Scientist: The binder, a nanobody, covers a surface of helices, strands and loops on an N-acetyltransferase domain-containing protein from candidate division MSBL1. Numbering runs sequentially along each chain, without an antibody scheme.

The target is MANFDPSYVNEIIEIEEEVFQDPWPGSLLRRIGKRNPKGFKVAISENRILGYAVGRVETKNGTSLGHLMDLAVDMEYRRRGVGSALLKEIGDYFEKKEAEGAWLEMRKGHQKARKFYQQNGYEKFDVKEGYYSDGTNAVIMSKELDI

The starting binder is DVQLVESGGGLVQAGGSLRVSCAASGRFLPNGPSGWFRQAPGKEREFVAAIDRLDGDTYYADSVKGRFTISRDSAKNTVYLQMNSLKPEDTAVYYCAASIFYSENFEDSDEDDLYWGQGTQVTVSS

Predicted structure:
């Protein structure tokens, strides 16, 4: 595991575009990596990027929460525990920053992602109606952190 | 990549109304709050209004409160600023901005954490 480095960015962009139908633009990934490198965790093995997780500790109403903004695993390395390892690494970062919990938003109906997060201690917290531009609702999932 | 495009600026008489729009290019809108800043000639850029993407909460500078309304159309990835009861001191270039990160305090966001539009001129004649 490593923090973001600019040398990783092109490979990260390729994974993002491969994994998501609605990928983040490459310019966003570069900007987040520059502005938030410690919250940009990268899984590396044998000079290959296997996946990454992006998160930031943010404050709302005086409460510090870790926001998991993005998580992707190279399709060739899926089902090898890379996603769970990334979640652990970003969660440890959130705990180190004294976040009380972690949360994420995901499209309602994305059952594989929902199961993945549930298996890693997240649970449904809320639903935001019409959150996405195509009218799809967001499921808000959250997890308490041990601080 | 991400581009914000403002429209709807123009010349209007004092007491009049104008609506400016901010559309994100493509289908992407940053996850954080979106809003408006303005800059009058010879003055520093100042906060006008913001809307939170997650909760839909709205925030206004004191100088525009009660006269301006910010809203969002998720289907169009567009943020609107309805400006009523316009005054000559509202004359400025209006900039759309959207945050890379979720933040309660959009007004105090670091400029480098915002996407910026090119601006649209609003001129209020006396």
């Amino acid at each position: 595991m490593a923090n973001f480095d600019p040398s990783y960015v092109n490979e990260i962009i390729e994974i993002e575009e491969e994994v998501f139908q609605d990928p983040w633009p490459g310019s966003l990934l570069r900007r987040i990596g520059k502005r938030n490198p410690k919250g940009f965790k990268v899984a590396i093995s044998e000079n290959r990027i296997l996946g990454y997780a992006v998160g930031r500790v943010e404050t709302k109403n005086g409460t510090s929460l870790g926001h998991l903004m993005d998580l992707a695993v190279d399709m060739e390395y899926r089902r090898r525990g890379v996603g769970s390892a990334l979640l652990k690494e970003i969660g440890d970062y959130f705990e180190k920053k004294e976040a009380e919990g972690a949360w994420l938003e995901m499209r309602k109906g994305h059952q594989k992602a929902r199961k993945f997060y549930q298996q890693n201690g997240y649970e449904k917290f809320d639903v935001k109606e019409g959150y996405y531009s195509d009218g799809t609702n967001a499921v808000i999932m959250s997890k308490e952190l041990d601080i | 990549d991400v581009q914000l495009v403002e429209s709807g600026g123009g010349l209007v008489q004092a007491g009049g109304s104008l609506r400016v729009s901010c559309a994100a290019s493509g289908r992407f809108l940053p996850n954080g709050p979106s809003g408006w800043f303005r800059q009058a000639p010879g003055k520093e850029r100042e906060f006008v209004a913001a809307i939170d993407r997650l909760d839909g909460d709205t925030y206004y500078a004191d100088s525009v409160k009660g006269r301006f309304t910010i809203s969002r159309d998720s289907a169009k990835n567009t943020v609107y600023l309805q400006m009523n009861s316009l005054k000559p001191e509202d004359t400025a270039v209006y900039y759309c901005a959207a945050s890379i990160f979720y933040s309660e305090n959009f007004e105090d966001s670091d400029e480098d954490d915002l996407y910026w539009g090119q601006g649209t001129q609003v001129t209020v004649s006396s």

Colleague: All structures and binding effects here come from computer prediction, not laboratory measurement. Each mutant is built from and compared with the reference, the best design so far.

Scientist: Is binding preserved with F101Y and D113P?

Colleague: No, predicted binding falls sharply. In the reference's CDR3, F101 nestles among target I32, R35, N36, R56 and M69, while D113 forms a salt bridge to target R35. The mutant cannot be placed reliably, so its contacts are unknown.

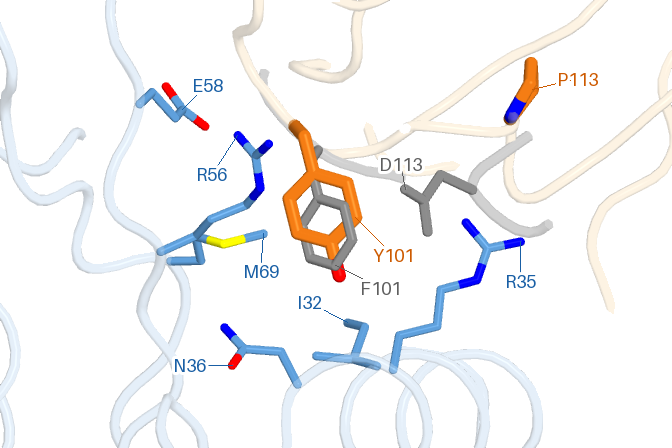
F101Y and D113P near target I32, R35, R56 and M69, with old side chains gray, new ones orange and target residues blue. Here and below, any dashes link polar atoms that lie close in one sampled model; the text goes by what most predictions agree on, which may be fewer bonds.

Scientist: How would you classify F28L with L29P?

Colleague: As increased binding, by prediction. In CDR1, position 28 gives up packing against target P25, but position 29, previously without a steady partner, now meets target L28 and M69. Binder N31 and D57 gain bonds to target E58 and K60, respectively. Proline may settle the loop against this greasy patch, though the mutations aren't separated. Both enter the reference.

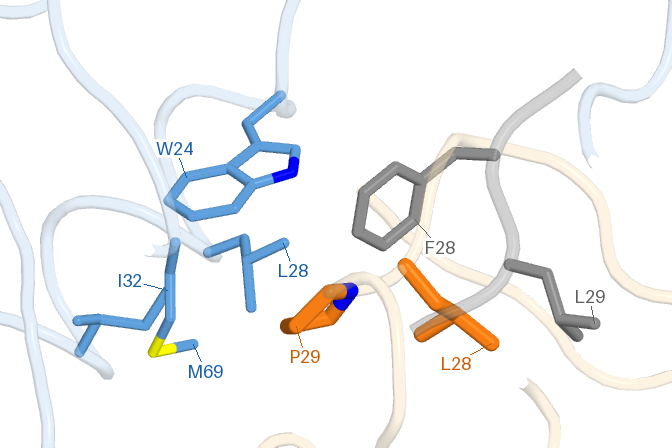
L29P and F28L near target W24, L28 and M69, with the old binder overlaid on the new pose.

Scientist: What is expected from P30R, L54F and I100N?

Colleague: Probably much weaker binding. The original residues, one per CDR, all pack against the target: P30 against H67 and E105, L54 against W103, K128 and Y131, and I100 against L28 and R31. No trustworthy pose emerges to show which mutation matters.

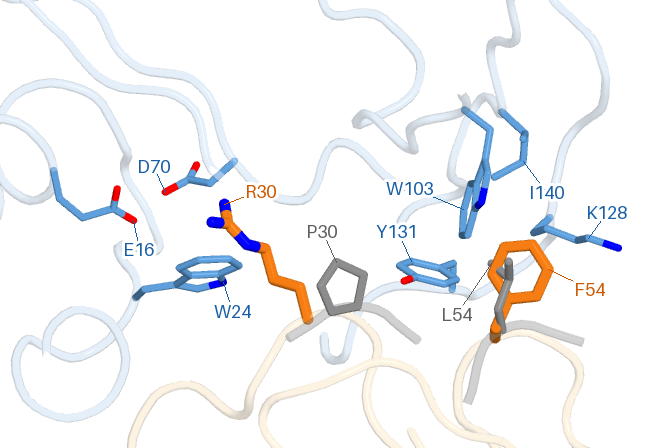
P30R and L54F near target W24, W103, K128 and Y131.

Scientist: Do L54T, Y102L and D113E damage binding?

Colleague: They do; modelled binding suffers badly. Shrinking binder L54 and Y102 may cost packing, the latter against target E58 and K60, while D113E lengthens a partner of target R35. With the mutant's placement uncertain, that remains conjecture.

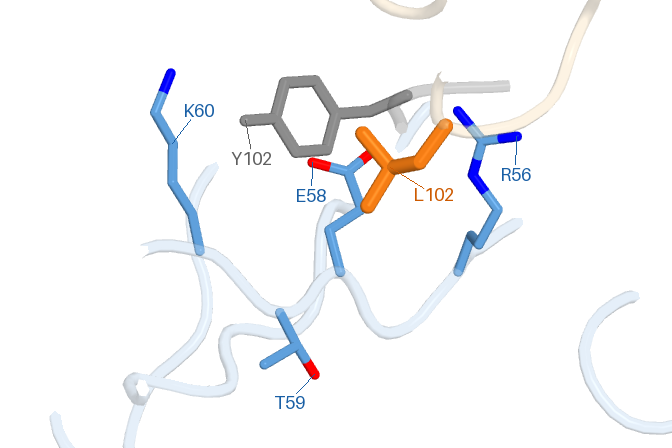
Y102L near target R56, E58 and K60.

Scientist: Briefly, D55A plus Y102H and binding?

Colleague: They are predicted to impair it. In CDR2, alanine loses aspartate's salt bridges to target K60 and K128. Histidine keeps the backbone hydrogen bond to target R56 but no longer rests against K60. Either loss could contribute.

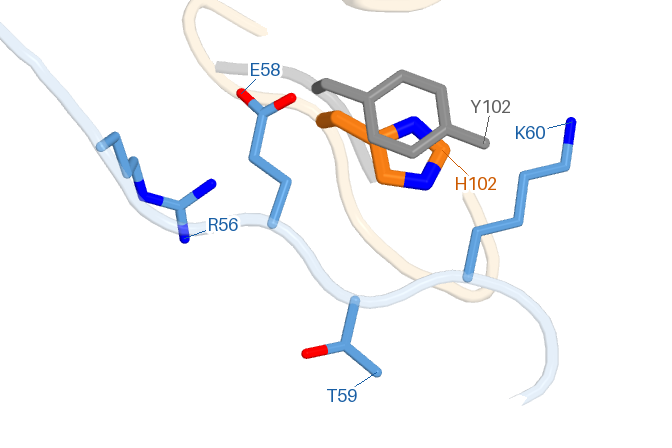
Y102H near target R56, E58 and K60.

Scientist: Do P30D and D112E weaken the interaction?

Colleague: No, the computed interaction tightens, and both join the reference. Binder E112 keeps the salt bridge to target R35. Binder D30 loses proline's packing on target H67 and sits near the like-charged E105, which looks unfavorable. New contacts nearby may compensate: binder R27 pairs with target D22, and binder P29 reaches target W24.

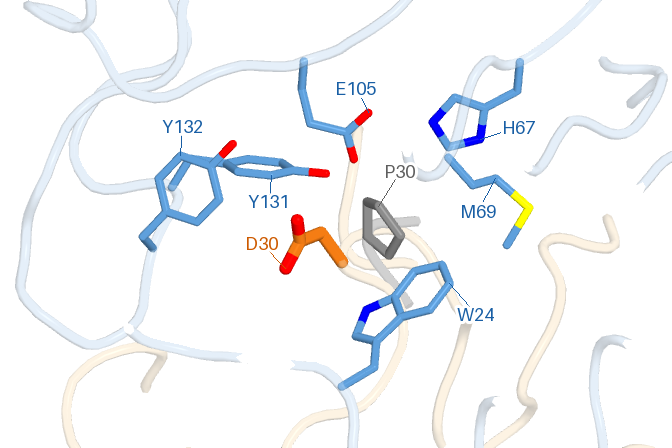
P30D near target H67, E105 and Y131.

Scientist: Does binding survive P33Q, S109L and L114Y?

Colleague: It survives and improves in the prediction, so all three carry forward. Binder positions 33 and 109 have no lasting target contact before or after, and 114 keeps its backbone bond to target R31. The benefit may be indirect: binder E112 gains a salt bridge to target K34, and binder D30 a hydrogen bond to target Y131, although some other contacts lapse.

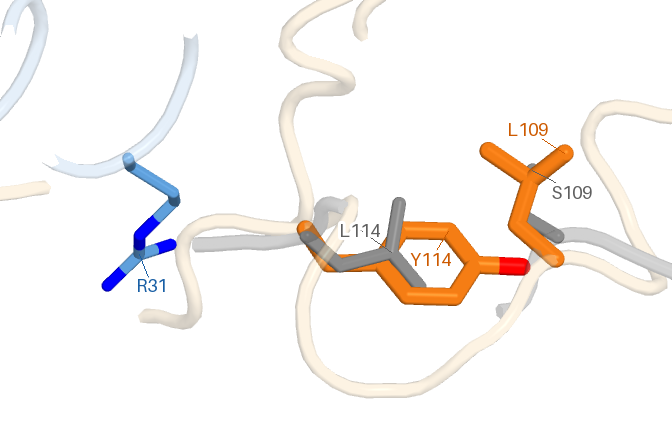
L114Y and S109L, shown with target R31.

Scientist: Is binding increased, decreased or unchanged by G26F with R53K?

Colleague: Predicted binding is decreased. Both positions only graze the target in the reference; now F26 lies against target P25 and L28, and K53 against target Y131. Binder E112 loses its bridge to target K34, but with gains elsewhere, the contacts don't clearly explain the decline.

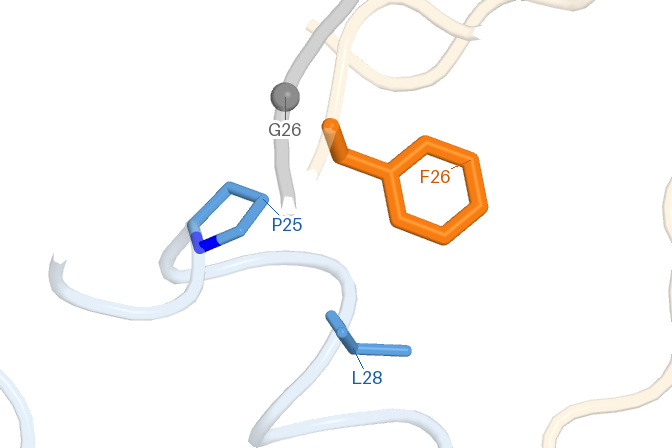
G26F near target P25 and L28.

Scientist: What should we expect of N31G, L54R and F101W?

Colleague: Probably diminished binding. Glycine loses asparagine's hydrogen bond to target E58 and its packing on H67 and W103. Arginine pairs with target E58 but approaches the positive K60, and tryptophan misses target M69. Any of these could be responsible.

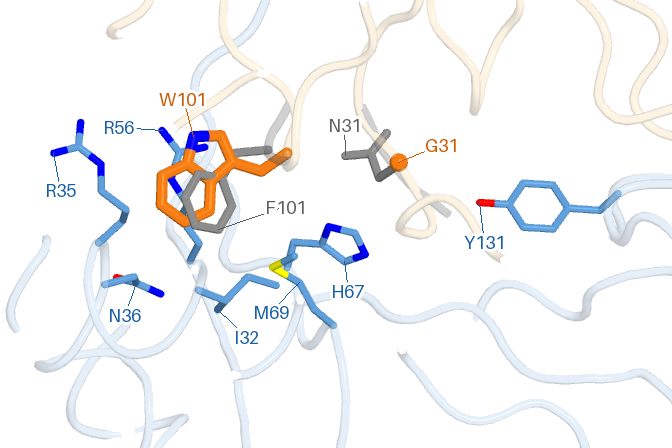
F101W and N31G near target R35, H67, M69 and Y131.

Scientist: Is there any harm in L54Y with D55Y?

Colleague: There is; computed binding suffers. Binder Y54 keeps leucine's partners and adds target I140, but Y55 trades salt bridges to target K60 and K128 for packing on K60. Binder D52 also loses its bridge to that lysine. This suggests that extra packing cannot replace charge pairing here.

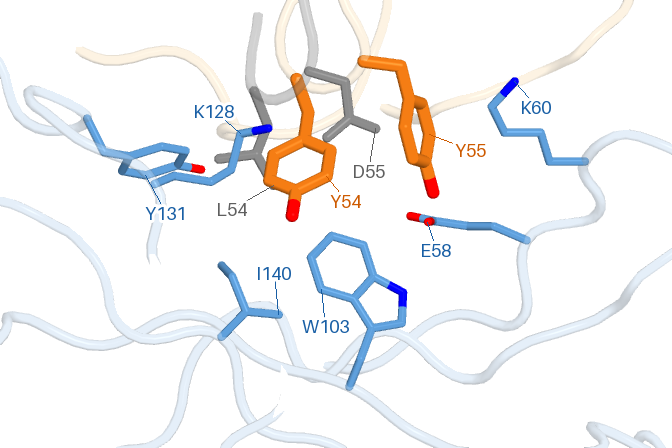
L54Y and D55Y near target K60, W103, K128 and I140.

Scientist: In short, what do F101W and E104W do to binding?

Colleague: They greatly impair it, as modelled. Binder W101 loses contact with target I32. Binder W104 swaps a hydrogen bond to target N61's backbone for a backbone bond to E58, and binder N31 loses its own bond to that glutamate. Two bulky rings may disturb the fit, though neither is isolated.

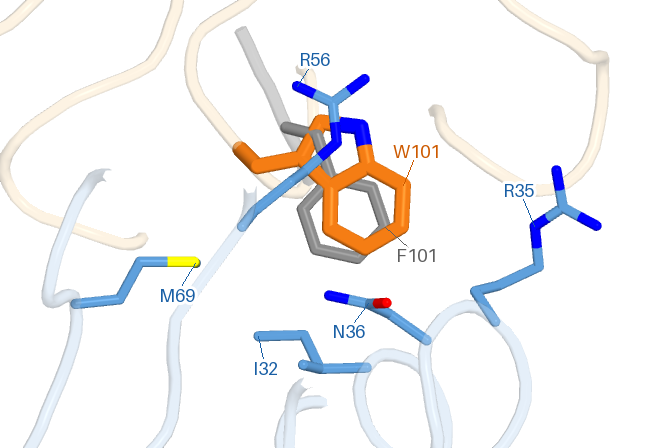
F101W near target I32, R35, R56 and M69.

Scientist: Do the binder mutations L28Y and Y102H weaken the interaction?

Colleague: Yes, the predicted weakening is large. Position 28 only skims the target either way. Histidine again loses tyrosine's packing against target K60, and binder D55 loses its bridge to target K128. Tyrosine's larger ring may better cover the lysine's hydrocarbon stem, though Y102H never appears alone.

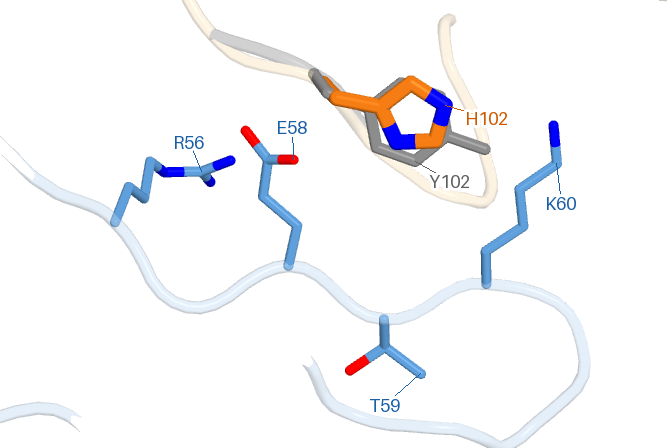
Y102H beside target R56, E58, T59 and K60.

Scientist: Is binding preserved with R53M, E112T and D113W?

Colleague: No, it is predicted to drop steeply. Binder R53 has little contact to lose, but the other mutations remove salt bridges to target K34 and R35, leaving these positions just a backbone bond from W113 to target R35. That positive helical patch plausibly needs acidic partners.

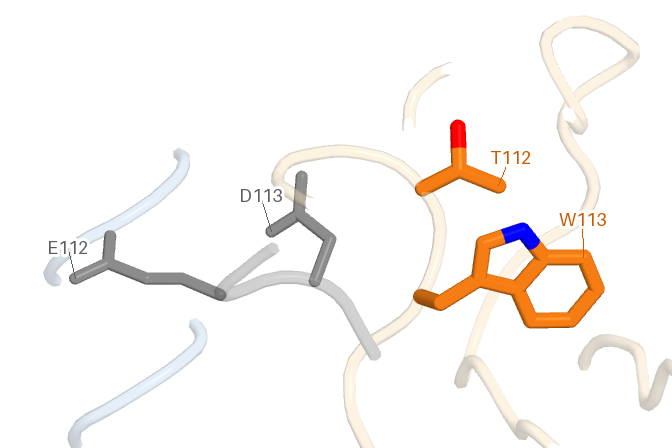
E112T and D113W, with the old binder overlaid on the new pose.

Scientist: How do you classify G26I with F101G?

Colleague: As a large decrease in modelled binding. Isoleucine firms up a glancing contact with target P25, but glycine merely brushes target R56 and E58, vacating the site phenylalanine fills. Binder R27 also shifts from target D22 and W24 to Y131 and Y132. The missing ring is a likely but unproven cause.

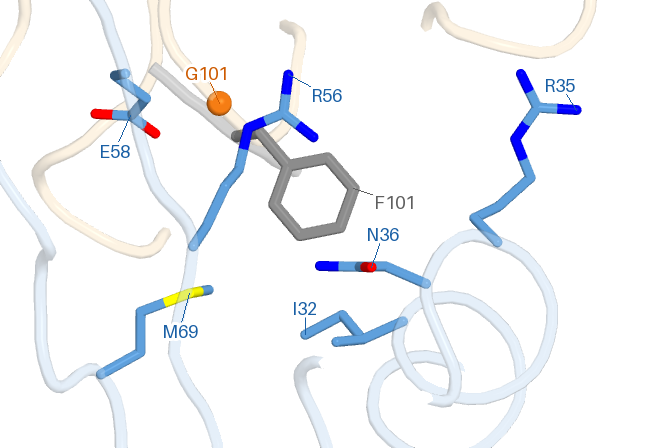
F101G near target I32, R35, R56 and M69.

Scientist: What is the expected outcome of R27F, Y114G and Y115Q?

Colleague: Probably far poorer binding. In the reference, binder R27 holds target D22 and W24, binder Y114 bonds through its backbone to target R31, and binder Y115 leans on target L28 and R31. The mutant has no dependable pose, so the loss cannot be traced.

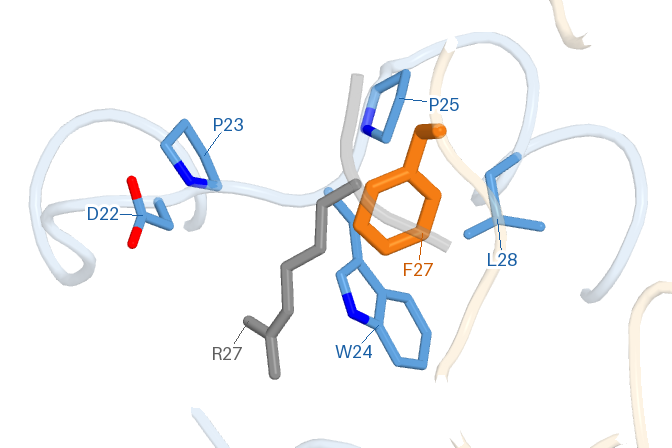
R27F near target D22, W24 and P25.

Scientist: Which design is best overall?

Colleague: The one carrying F28L, L29P, P30D, P33Q, S109L, D112E and L114Y. Its interface is confidently modelled, and its predicted binding is far better than the starting design's.

Its sequence is DVQLVESGGGLVQAGGSLRVSCAASGRLPDNGQSGWFRQAPGKEREFVAAIDRLDGDTYYADSVKGRFTISRDSAKNTVYLQMNSLKPEDTAVYYCAASIFYSENFEDLDEEDYYWGQGTQVTVSS

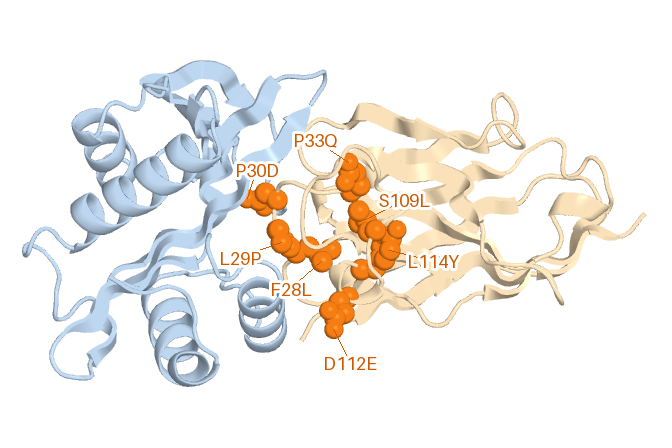
The final complex, with the target pale blue, the binder pale orange and side chains differing from the start as orange spheres.

Scientist: What does this target want from a binder?

Colleague: The predictions favor acids facing its positive patches: binder D52, D55 and D57 around target K60, with D55 also reaching K128, and binder D110, E112 and D113 around target K34 and R35. They favor fitted packing too: binder P29 on target W24, L28 and M69, binder L54 on target W103 and Y131, binder I100 and Y115 on target L28 and R31, and binder F101 between target I32 and M69. Binder Y102 lays a ring against target K60, while binder N31 offers target E58 a hydrogen bond.

Because mutations come in groups, individual preferences are inferences. Still, the predictions argue against removing those acids, shrinking Y102, or changing the size of L54 or F101, even when a replacement adds contacts.